# Exploring an antibody interface with a DUF4258 protein

The target is a DUF4258 domain-containing protein from a Candidatus Woesearchaeota archaeon: MIEISVHARVAMSEDGISEEEINMCLERGELEIKQLVQEEMRYGKQLEFKDKTIMVIYTYRKEGTRVITAYLIRRKKWQQNK

The starting antibody Fv, with heavy (HC) and light (LC) chains each numbered sequentially: VH: QVQLQESGPGLVKPSETLSLTCTVSGGSISNSYMLWGWIRQPPGKGLEWIGSIYSSGSANYNPSLKSRVTISVDTSKNQFSLKMNSMTAADTAVYYCAREFVGPVDPDSGRYTTVPTYWGQGTLVTVSS VL: QSALTQPPSVSGAPGQRVAISCTGSSANIGADNGVHWYQQLPRTAPKLLIYGKNFLRSGVPDRFSGSQSGTSASLVITGLQPEDEADYFCQSEDSSLDAVVFGTGTKVTVL

Structure prediction before any mutation:
Amino acid sequence: MIEISVHARVAMSEDGISEEEINMCLERGELEIKQLVQEEMRYGKQLEFKDKTIMVIYTYRKEGTRVITAYLIRRKKWQQNK
Amino acid sequence: QVQLQESGPGLVKPSETLSLTCTVSGGSISNSYMLWGWIRQPPGKGLEWIGSIYSSGSANYNPSLKSRVTISVDTSKNQFSLKMNSMTAADTAVYYCAREFVGPVDPDSGRYTTVPTYWGQGTLVTVSS
Amino acid sequence: QSALTQPPSVSGAPGQRVAISCTGSSANIGADNGVHWYQQLPRTAPKLLIYGKNFLRSGVPDRFSGSQSGTSASLVITGLQPEDEADYFCQSEDSSLDAVVFGTGTKVTVL
Repeated sequence: MIEISVHARVAMSEDGISEEEINMCLERGELEIKQLVQEEMRYGKQLEFKDKTIMVIYTYRKEGTRVITAYLIRRKKWQQNK
Repeated sequence: QVQLQESGPGLVKPSETLSLTCTVSGGSISNSYMLWGWIRQPPGKGLEWIGSIYSSGSANYNPSLKSRVTISVDTSKNQFSLKMNSMTAADTAVYYCAREFVGPVDPDSGRYTTVPTYWGQGTLVTVSS
Repeated sequence: QSALTQPPSVSGAPGQRVAISCTGSSANIGADNGVHWYQQLPRTAPKLLIYGKNFLRSGVPDRFSGSQSGTSASLVITGLQPEDEADYFCQSEDSSLDAVVFGTGTKVTVL
């Protein structure tokens, strides 16, 4: 069972990330990171779509996966690139 | 799942050009959000970043090496390469290729940083006459 | 500054806590550009342990942690294990050079 937090839904709306994209990332994404926050281990999966790449931050709870937040991966613009 | 493998000559003569290739498997080099980088390590010493490139061809280089380094991408072969001119004994090192992504420094920060997450095994390049 | 400074070596007995410092400048760590940490076992490529403020790479034990303050950063290993014997490198970005910079490396010895 996948539960999307209120914070995650706000972040999704701000970045134009759909619930379907979240589910696809959790299913097919590459596990890139984990982070301990307030004694809870969080994990980050990354998935590339046609026009964007997203990172989904989630944790495991007794009843399933809880999505904590999600955001777009950005490109770096170099200050001195010529 | 992503794997990187360096290939190229292990011996280069002084003043000649080094040419290395990194072959990417288990993932696509065409991802427009990933950086593809080269890092080197002289024997028994630390790491030195050489440069990184997007599949678009947009690249950035270590200022101390920029005048003699070119990195390029061949998306049809799922490869990227390093050319370094005017090699000297000081350039003897293990050369690594890497996949890098741009991620947040902190979940609450608007600041982003480059993270080499997957590395090749490395290939030793010796510069000797 | 083209390199971040680390102590050449630190040591500890199994179960102990060790800390590895990484000292930079206002152009890199002091610019809040984040600090990454790598473990390098003999004759192998560096392995990312921690990136940014405290994002552990998948598969890394939570006895590894990172912190930064001012122009410096620290990697802490608690509950030191024999398999932790390796070289450790820090990394940041230097805003003035527009470049990635690595630390000088620290050998951790498990006694």

All structures and outcomes here are computed predictions, untested by experiment.

## HC F101→Q and HC P104→R

HC F101 grazes target E32, Q46 and M55, while HC P104 rests on target Y71. What happens with glutamine and arginine?

Result: Predicted affinity is higher, and this variant becomes the working design. HC Q101 hydrogen-bonds to target Q46 and packs against I73, suggesting that an amide suits this partly polar patch. HC R104 keeps the Y71 contact but nears the like-charged target R74. Either replacement could be responsible.

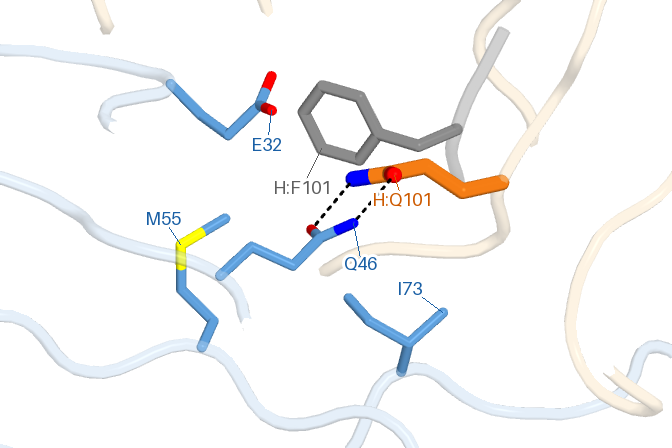
HC F101→Q beside target E32, Q46, M55 and I73, with the old side chain gray, the new orange and target residues blue. Here and below, any dashes link polar atoms that lie close in one sampled model; the discussion ignores those that don't recur across predictions.

## HC R99→Y and LC L56→F

HC R99 forms a salt bridge with target E48, and LC L56 holds target K34 through packing and a backbone hydrogen bond. How do aromatic rings fare here?

Result: Predicted affinity is far lower, so the working design stays. The variant cannot be placed reliably on the target, leaving a lost charge pair as only a possible explanation.

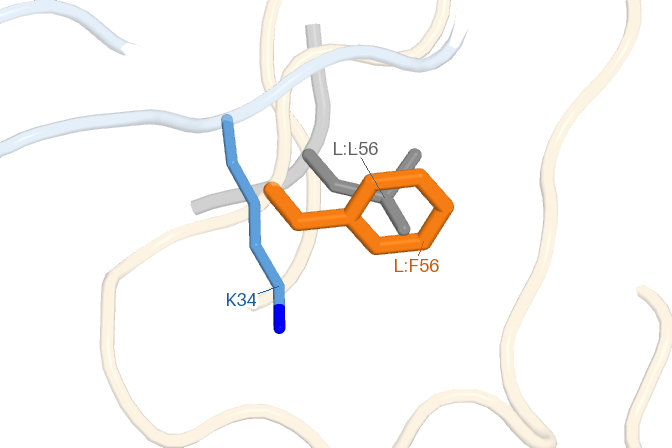
LC L56→F beside target K34.

## HC Y33→D and HC S56→D

HC Y33 lies against target D51, K52, R74 and R75, while HC S56 just reaches R75. What do two aspartates do?

Result: The pair is expected to enhance affinity and is kept. HC D33 hydrogen-bonds to the target T53 backbone, and HC D56 forms a salt bridge with target R75. Negative charge plausibly complements this basic stretch.

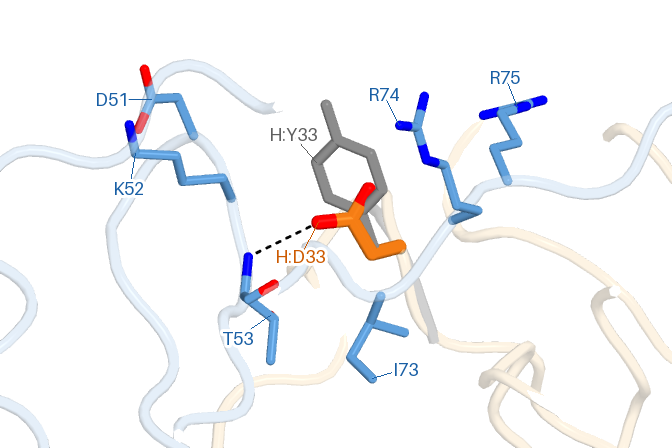
HC Y33→D near target D51, K52, T53 and R75.

## LC S95→N

LC S95 only brushes target Q79. Does a longer polar side chain matter?

Result: Predicted affinity is essentially unchanged, and serine stays. The asparagine finds no lasting contact, which probably explains the indifference.

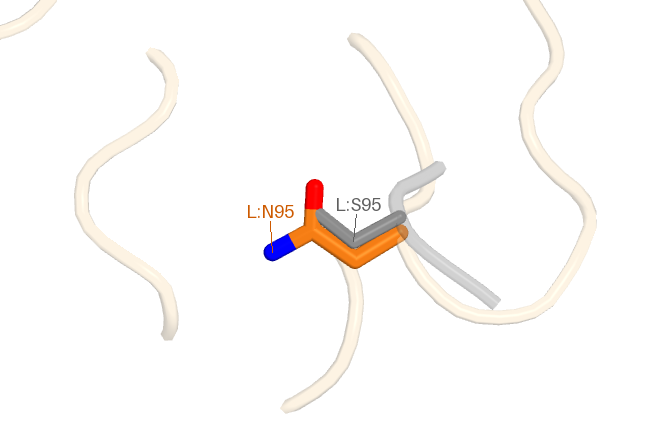
LC S95→N, with no target residue close enough to draw.

## HC S32→E and HC Y112→W

HC S32 grazes target R75. HC Y112 packs against target R74 and hydrogen-bonds to it and to the L72 backbone. What follows from an acid and a larger ring?

Result: The variant is predicted to destabilize the complex and is dropped. HC E32 still only grazes R75, while HC W112 lies against target Y71 without tyrosine's hydrogen bonds. Those losses, with others at HC D33 and V102, may be the cause.

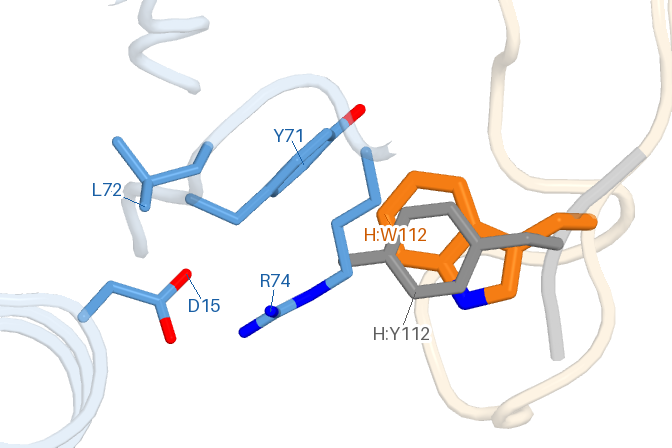
HC Y112→W among target D15, Y71, L72 and R74.

## HC Y54→F and HC P107→I

HC Y54 contacts target R75 and W78 and hydrogen-bonds to the K76 backbone. HC P107 rests on target Q35. How do more hydrophobic residues compare?

Result: They are expected to reduce affinity, and neither is kept. HC F54 still packs but lacks the hydroxyl for that bond, and HC I107 makes only glancing contacts. Hydrogen bonds from HC D33 and Q101 also vanish, so weaker polar anchoring is a likely reason.

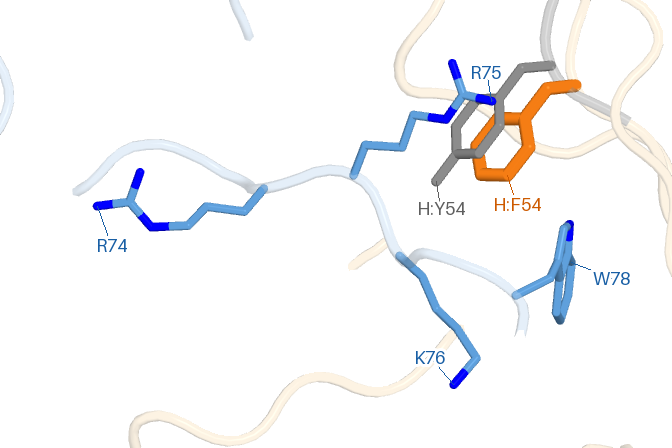
HC Y54→F beside target R74, R75, K76 and W78.

## HC Y61→N and HC Y112→F

HC Y61 has no persistent target contact, whereas HC Y112 bonds to target L72 and R74. What if both tyrosines are replaced?

Result: Predicted affinity falls sharply, so both stay. HC N61 finds no partner, and HC F112 merely skims target Y71, L72 and R74. Position 112 is the likelier cause, though an indirect effect from 61 is possible.

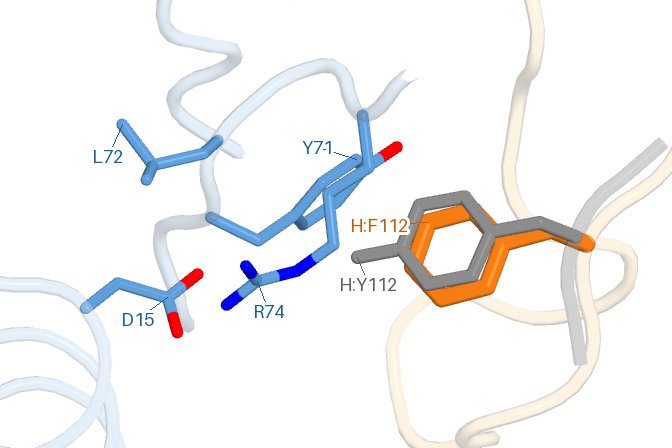
HC Y112→F among target D15, Y71, L72 and R74.

## HC D33→Y and LC L56→F

HC D33 bonds to the target T53 backbone, and LC L56 holds target K34. What comes of restoring tyrosine alongside a new phenylalanine?

Result: Predicted affinity is lower, and the working design stands. LC F56 preserves the K34 contacts. HC Y33 touches target D51, K52, I73 and R75, but the T53 bond and salt bridges to target E48 and E32 disappear. The added packing apparently does not compensate.

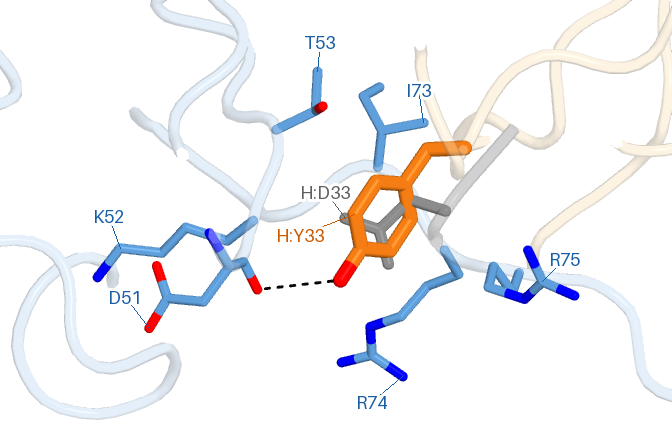
HC D33→Y near target D51, K52, T53, I73 and R75.

## HC R104→L and LC S58→F

In the working design, HC R104 pairs with target D15 and rests on Y71. LC S58 contacts target L31 and E32, bonding backbone to backbone with the latter. Do nonpolar replacements suit these sites?

Result: This variant is expected to reduce affinity and is set aside. LC F58 keeps serine's contacts, while HC L104 retains only Y71. Losing the salt bridge, plus hydrogen bonds to target L72 and R74, may explain it.

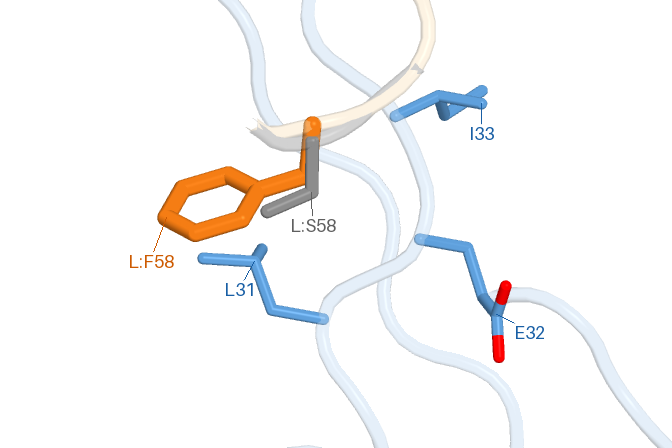
LC S58→F beside target L31, E32 and I33.

## HC Y112→F

HC Y112 hydrogen-bonds to target L72 and R74. What does removing just its hydroxyl do?

Result: This is predicted to destabilize the complex greatly, so tyrosine remains. HC F112 packs against target Y71 and R74 but forms neither bond, and HC D33 loses its bond to target T53. Ring packing alone seems insufficient.

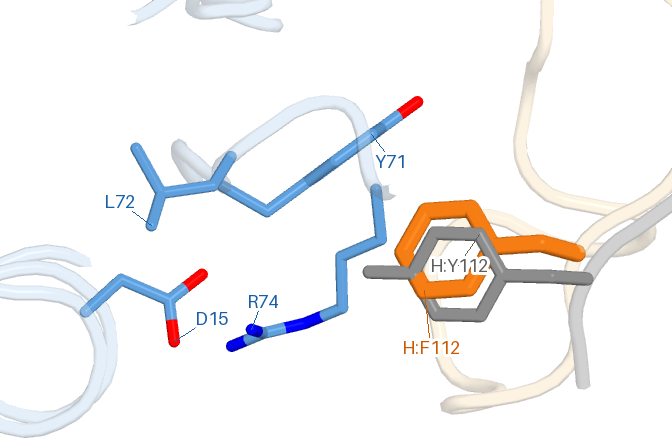
HC Y112→F with target D15, Y71, L72 and R74.

## HC P107→V and LC S95→N

HC P107 sits against target Q35, and LC S95 brushes target Q79. How do valine and asparagine perform together?

Result: The pair is predicted to stabilize the complex and joins the working design. HC V107 lightly touches target Q35, R42, I57 and T69. HC D106 gains a hydrogen bond to target Q35, although bonds to the L72 and R74 backbones are lost. Since LC N95 was neutral alone and remains peripheral, valine probably drives the gain, perhaps by resettling its loop.

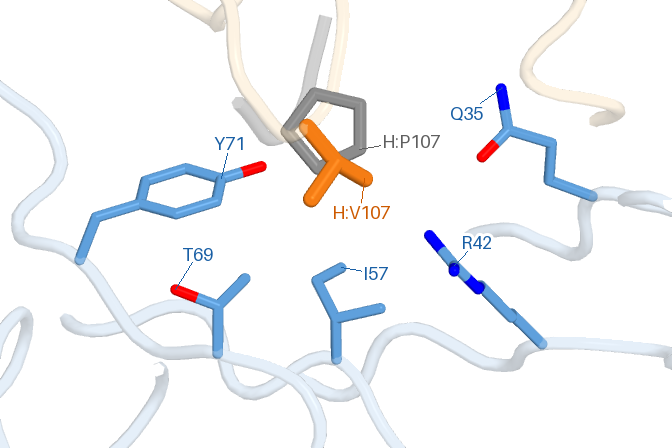
HC P107→V near target Q35, R42, I57 and T69.

## HC R99→K and HC D108→N

HC R99 pairs with target E48, while HC D108 grazes target H7. Do two conservative replacements register?

Result: Predicted affinity is lower, and neither is adopted. HC K99 keeps the salt bridge, and HC N108 has no lasting contact. The cost may be indirect, as HC D106 loses its bond to target Q35 and LC R57 its bridge to target E32.

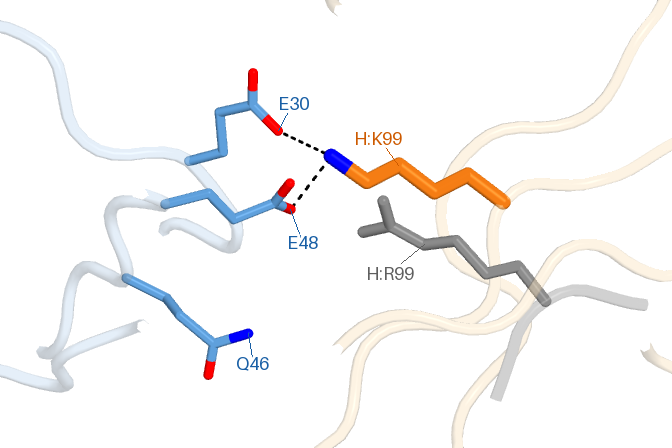
HC R99→K beside target E30, Q46 and E48.

## HC V107→I and LC D98→A

HC V107 skims the patch around target I57. LC D98 hydrogen-bonds to the backbones of target Q79 and Q80. What if the first grows and the second shrinks?

Result: The variant is expected to reduce affinity and is discarded. HC I107 packs against I57, but LC A98 cannot make aspartate's bonds, and HC D33 and D106 lose theirs too. These losses probably outweigh the new packing.

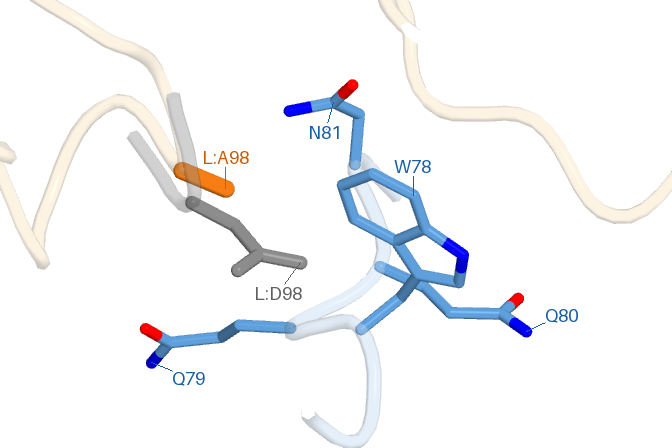
LC D98→A beside target W78, Q79, Q80 and N81.

## LC Y51→K and LC S58→L

Framework residue LC Y51 lies against target I33, and LC S58 against target L31 and E32. How does this strand receive lysine and leucine?

Result: Predicted affinity is much lower, leaving the working design unchanged. LC K51 still meets I33, and LC L58 keeps the L31 contact and E32 backbone bond. The contacts hardly explain so large a drop, though placing charge against isoleucine may be costly.

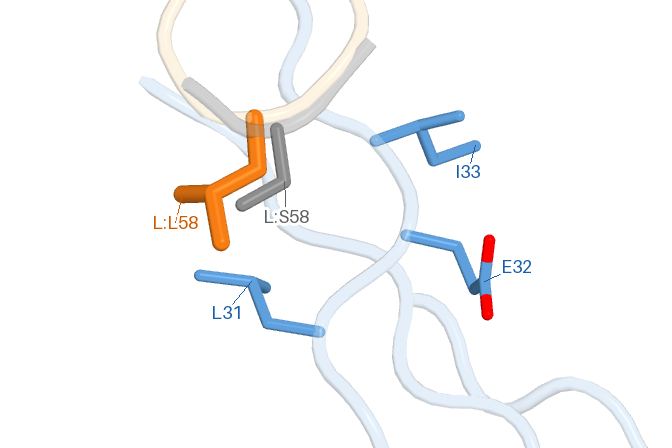
LC S58→L beside target L31, E32 and I33.

## HC S32→R

HC S32 just reaches target R75. What happens with an arginine here?

Result: The replacement is expected to enhance affinity and is carried forward. Despite the neighboring like charges, HC R32 makes a backbone hydrogen bond with R75. HC V102 regains its backbone bond to target R74, and HC D108 bonds to target H7, suggesting that the loops settle more favorably.

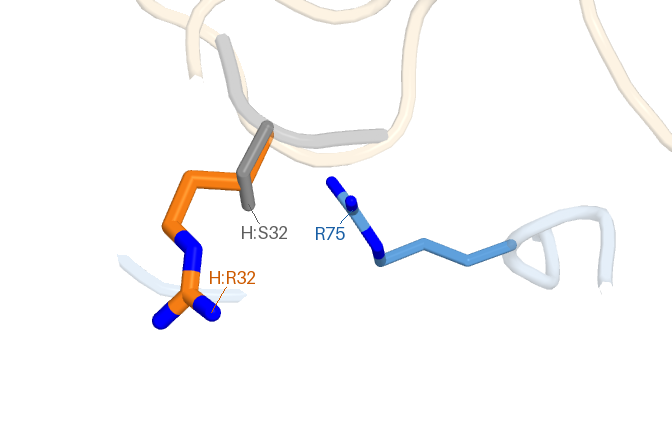
HC S32→R beside target R75.

## HC D56→Y and HC R99→E

HC D56 and R99 form salt bridges with target R75 and E48, respectively. What follows when one charge is removed and the other reversed?

Result: The variant is predicted to destabilize the complex severely and is not kept. HC Y56 only grazes R75, and HC E99 has no steady partner. Losing both bridges is the likely cause, even though HC D33 now pairs with R75.

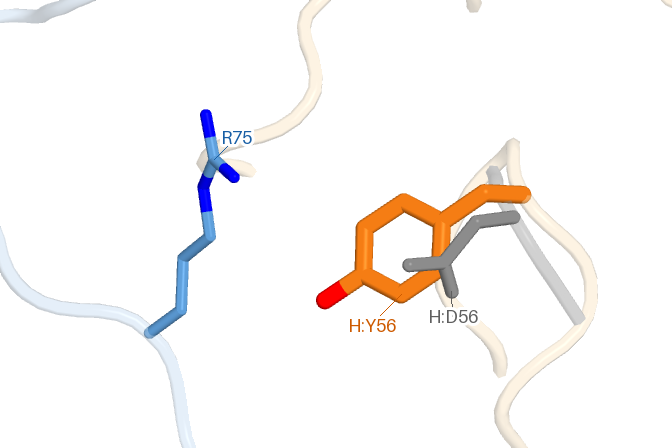
HC D56→Y beside target R75.

## What this target wants

The best design combines HC S32→R, Y33→D, S56→D, F101→Q, P104→R and P107→V with LC S95→N, and its predicted affinity is far higher than the starting design's.

Its sequence: VH: QVQLQESGPGLVKPSETLSLTCTVSGGSISNRDMLWGWIRQPPGKGLEWIGSIYSDGSANYNPSLKSRVTISVDTSKNQFSLKMNSMTAADTAVYYCAREQVGRVDVDSGRYTTVPTYWGQGTLVTVSS VL: QSALTQPPSVSGAPGQRVAISCTGSSANIGADNGVHWYQQLPRTAPKLLIYGKNFLRSGVPDRFSGSQSGTSASLVITGLQPEDEADYFCQSEDNSLDAVVFGTGTKVTVL

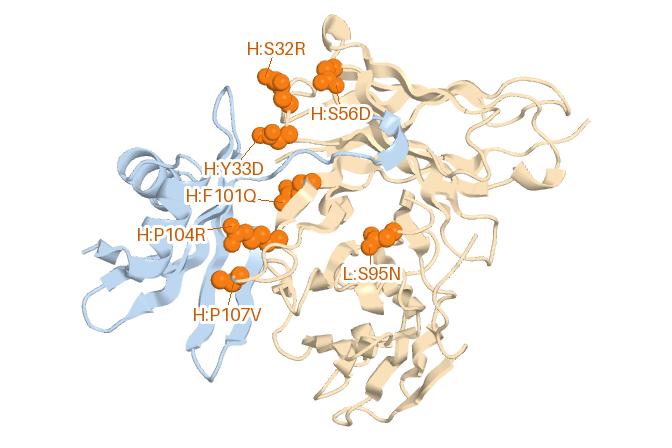
The final complex, with the target pale blue, the binder pale orange and side chains that differ from the start as orange spheres.

The predictions favor matched charges and hydrogen bonds: aspartate at HC 56 for target R75, arginine at HC 99 for target E48, aspartate at HC 33 for the target T53 backbone, glutamine at HC 101 for target Q46 and aspartate at LC 98 for the target Q79 backbone. For packing, they favor HC R104 on target Y71, HC V107 on target I57 and T69, and LC Y51 on target I33. Most of these preferences are inferred from paired replacements.

Single replacements support arginine over serine at HC 32 and, strongly, tyrosine over phenylalanine at HC 112. That tyrosine only packs against target R74 in the final model, so its earlier hydrogen bonds may not fully explain its value.

The predictions disfavor trading polar anchors for hydrophobic bulk or breaking salt bridges, and no variant with a larger residue at LC 56 or 58, where the backbones pair with the target's, improves predicted affinity.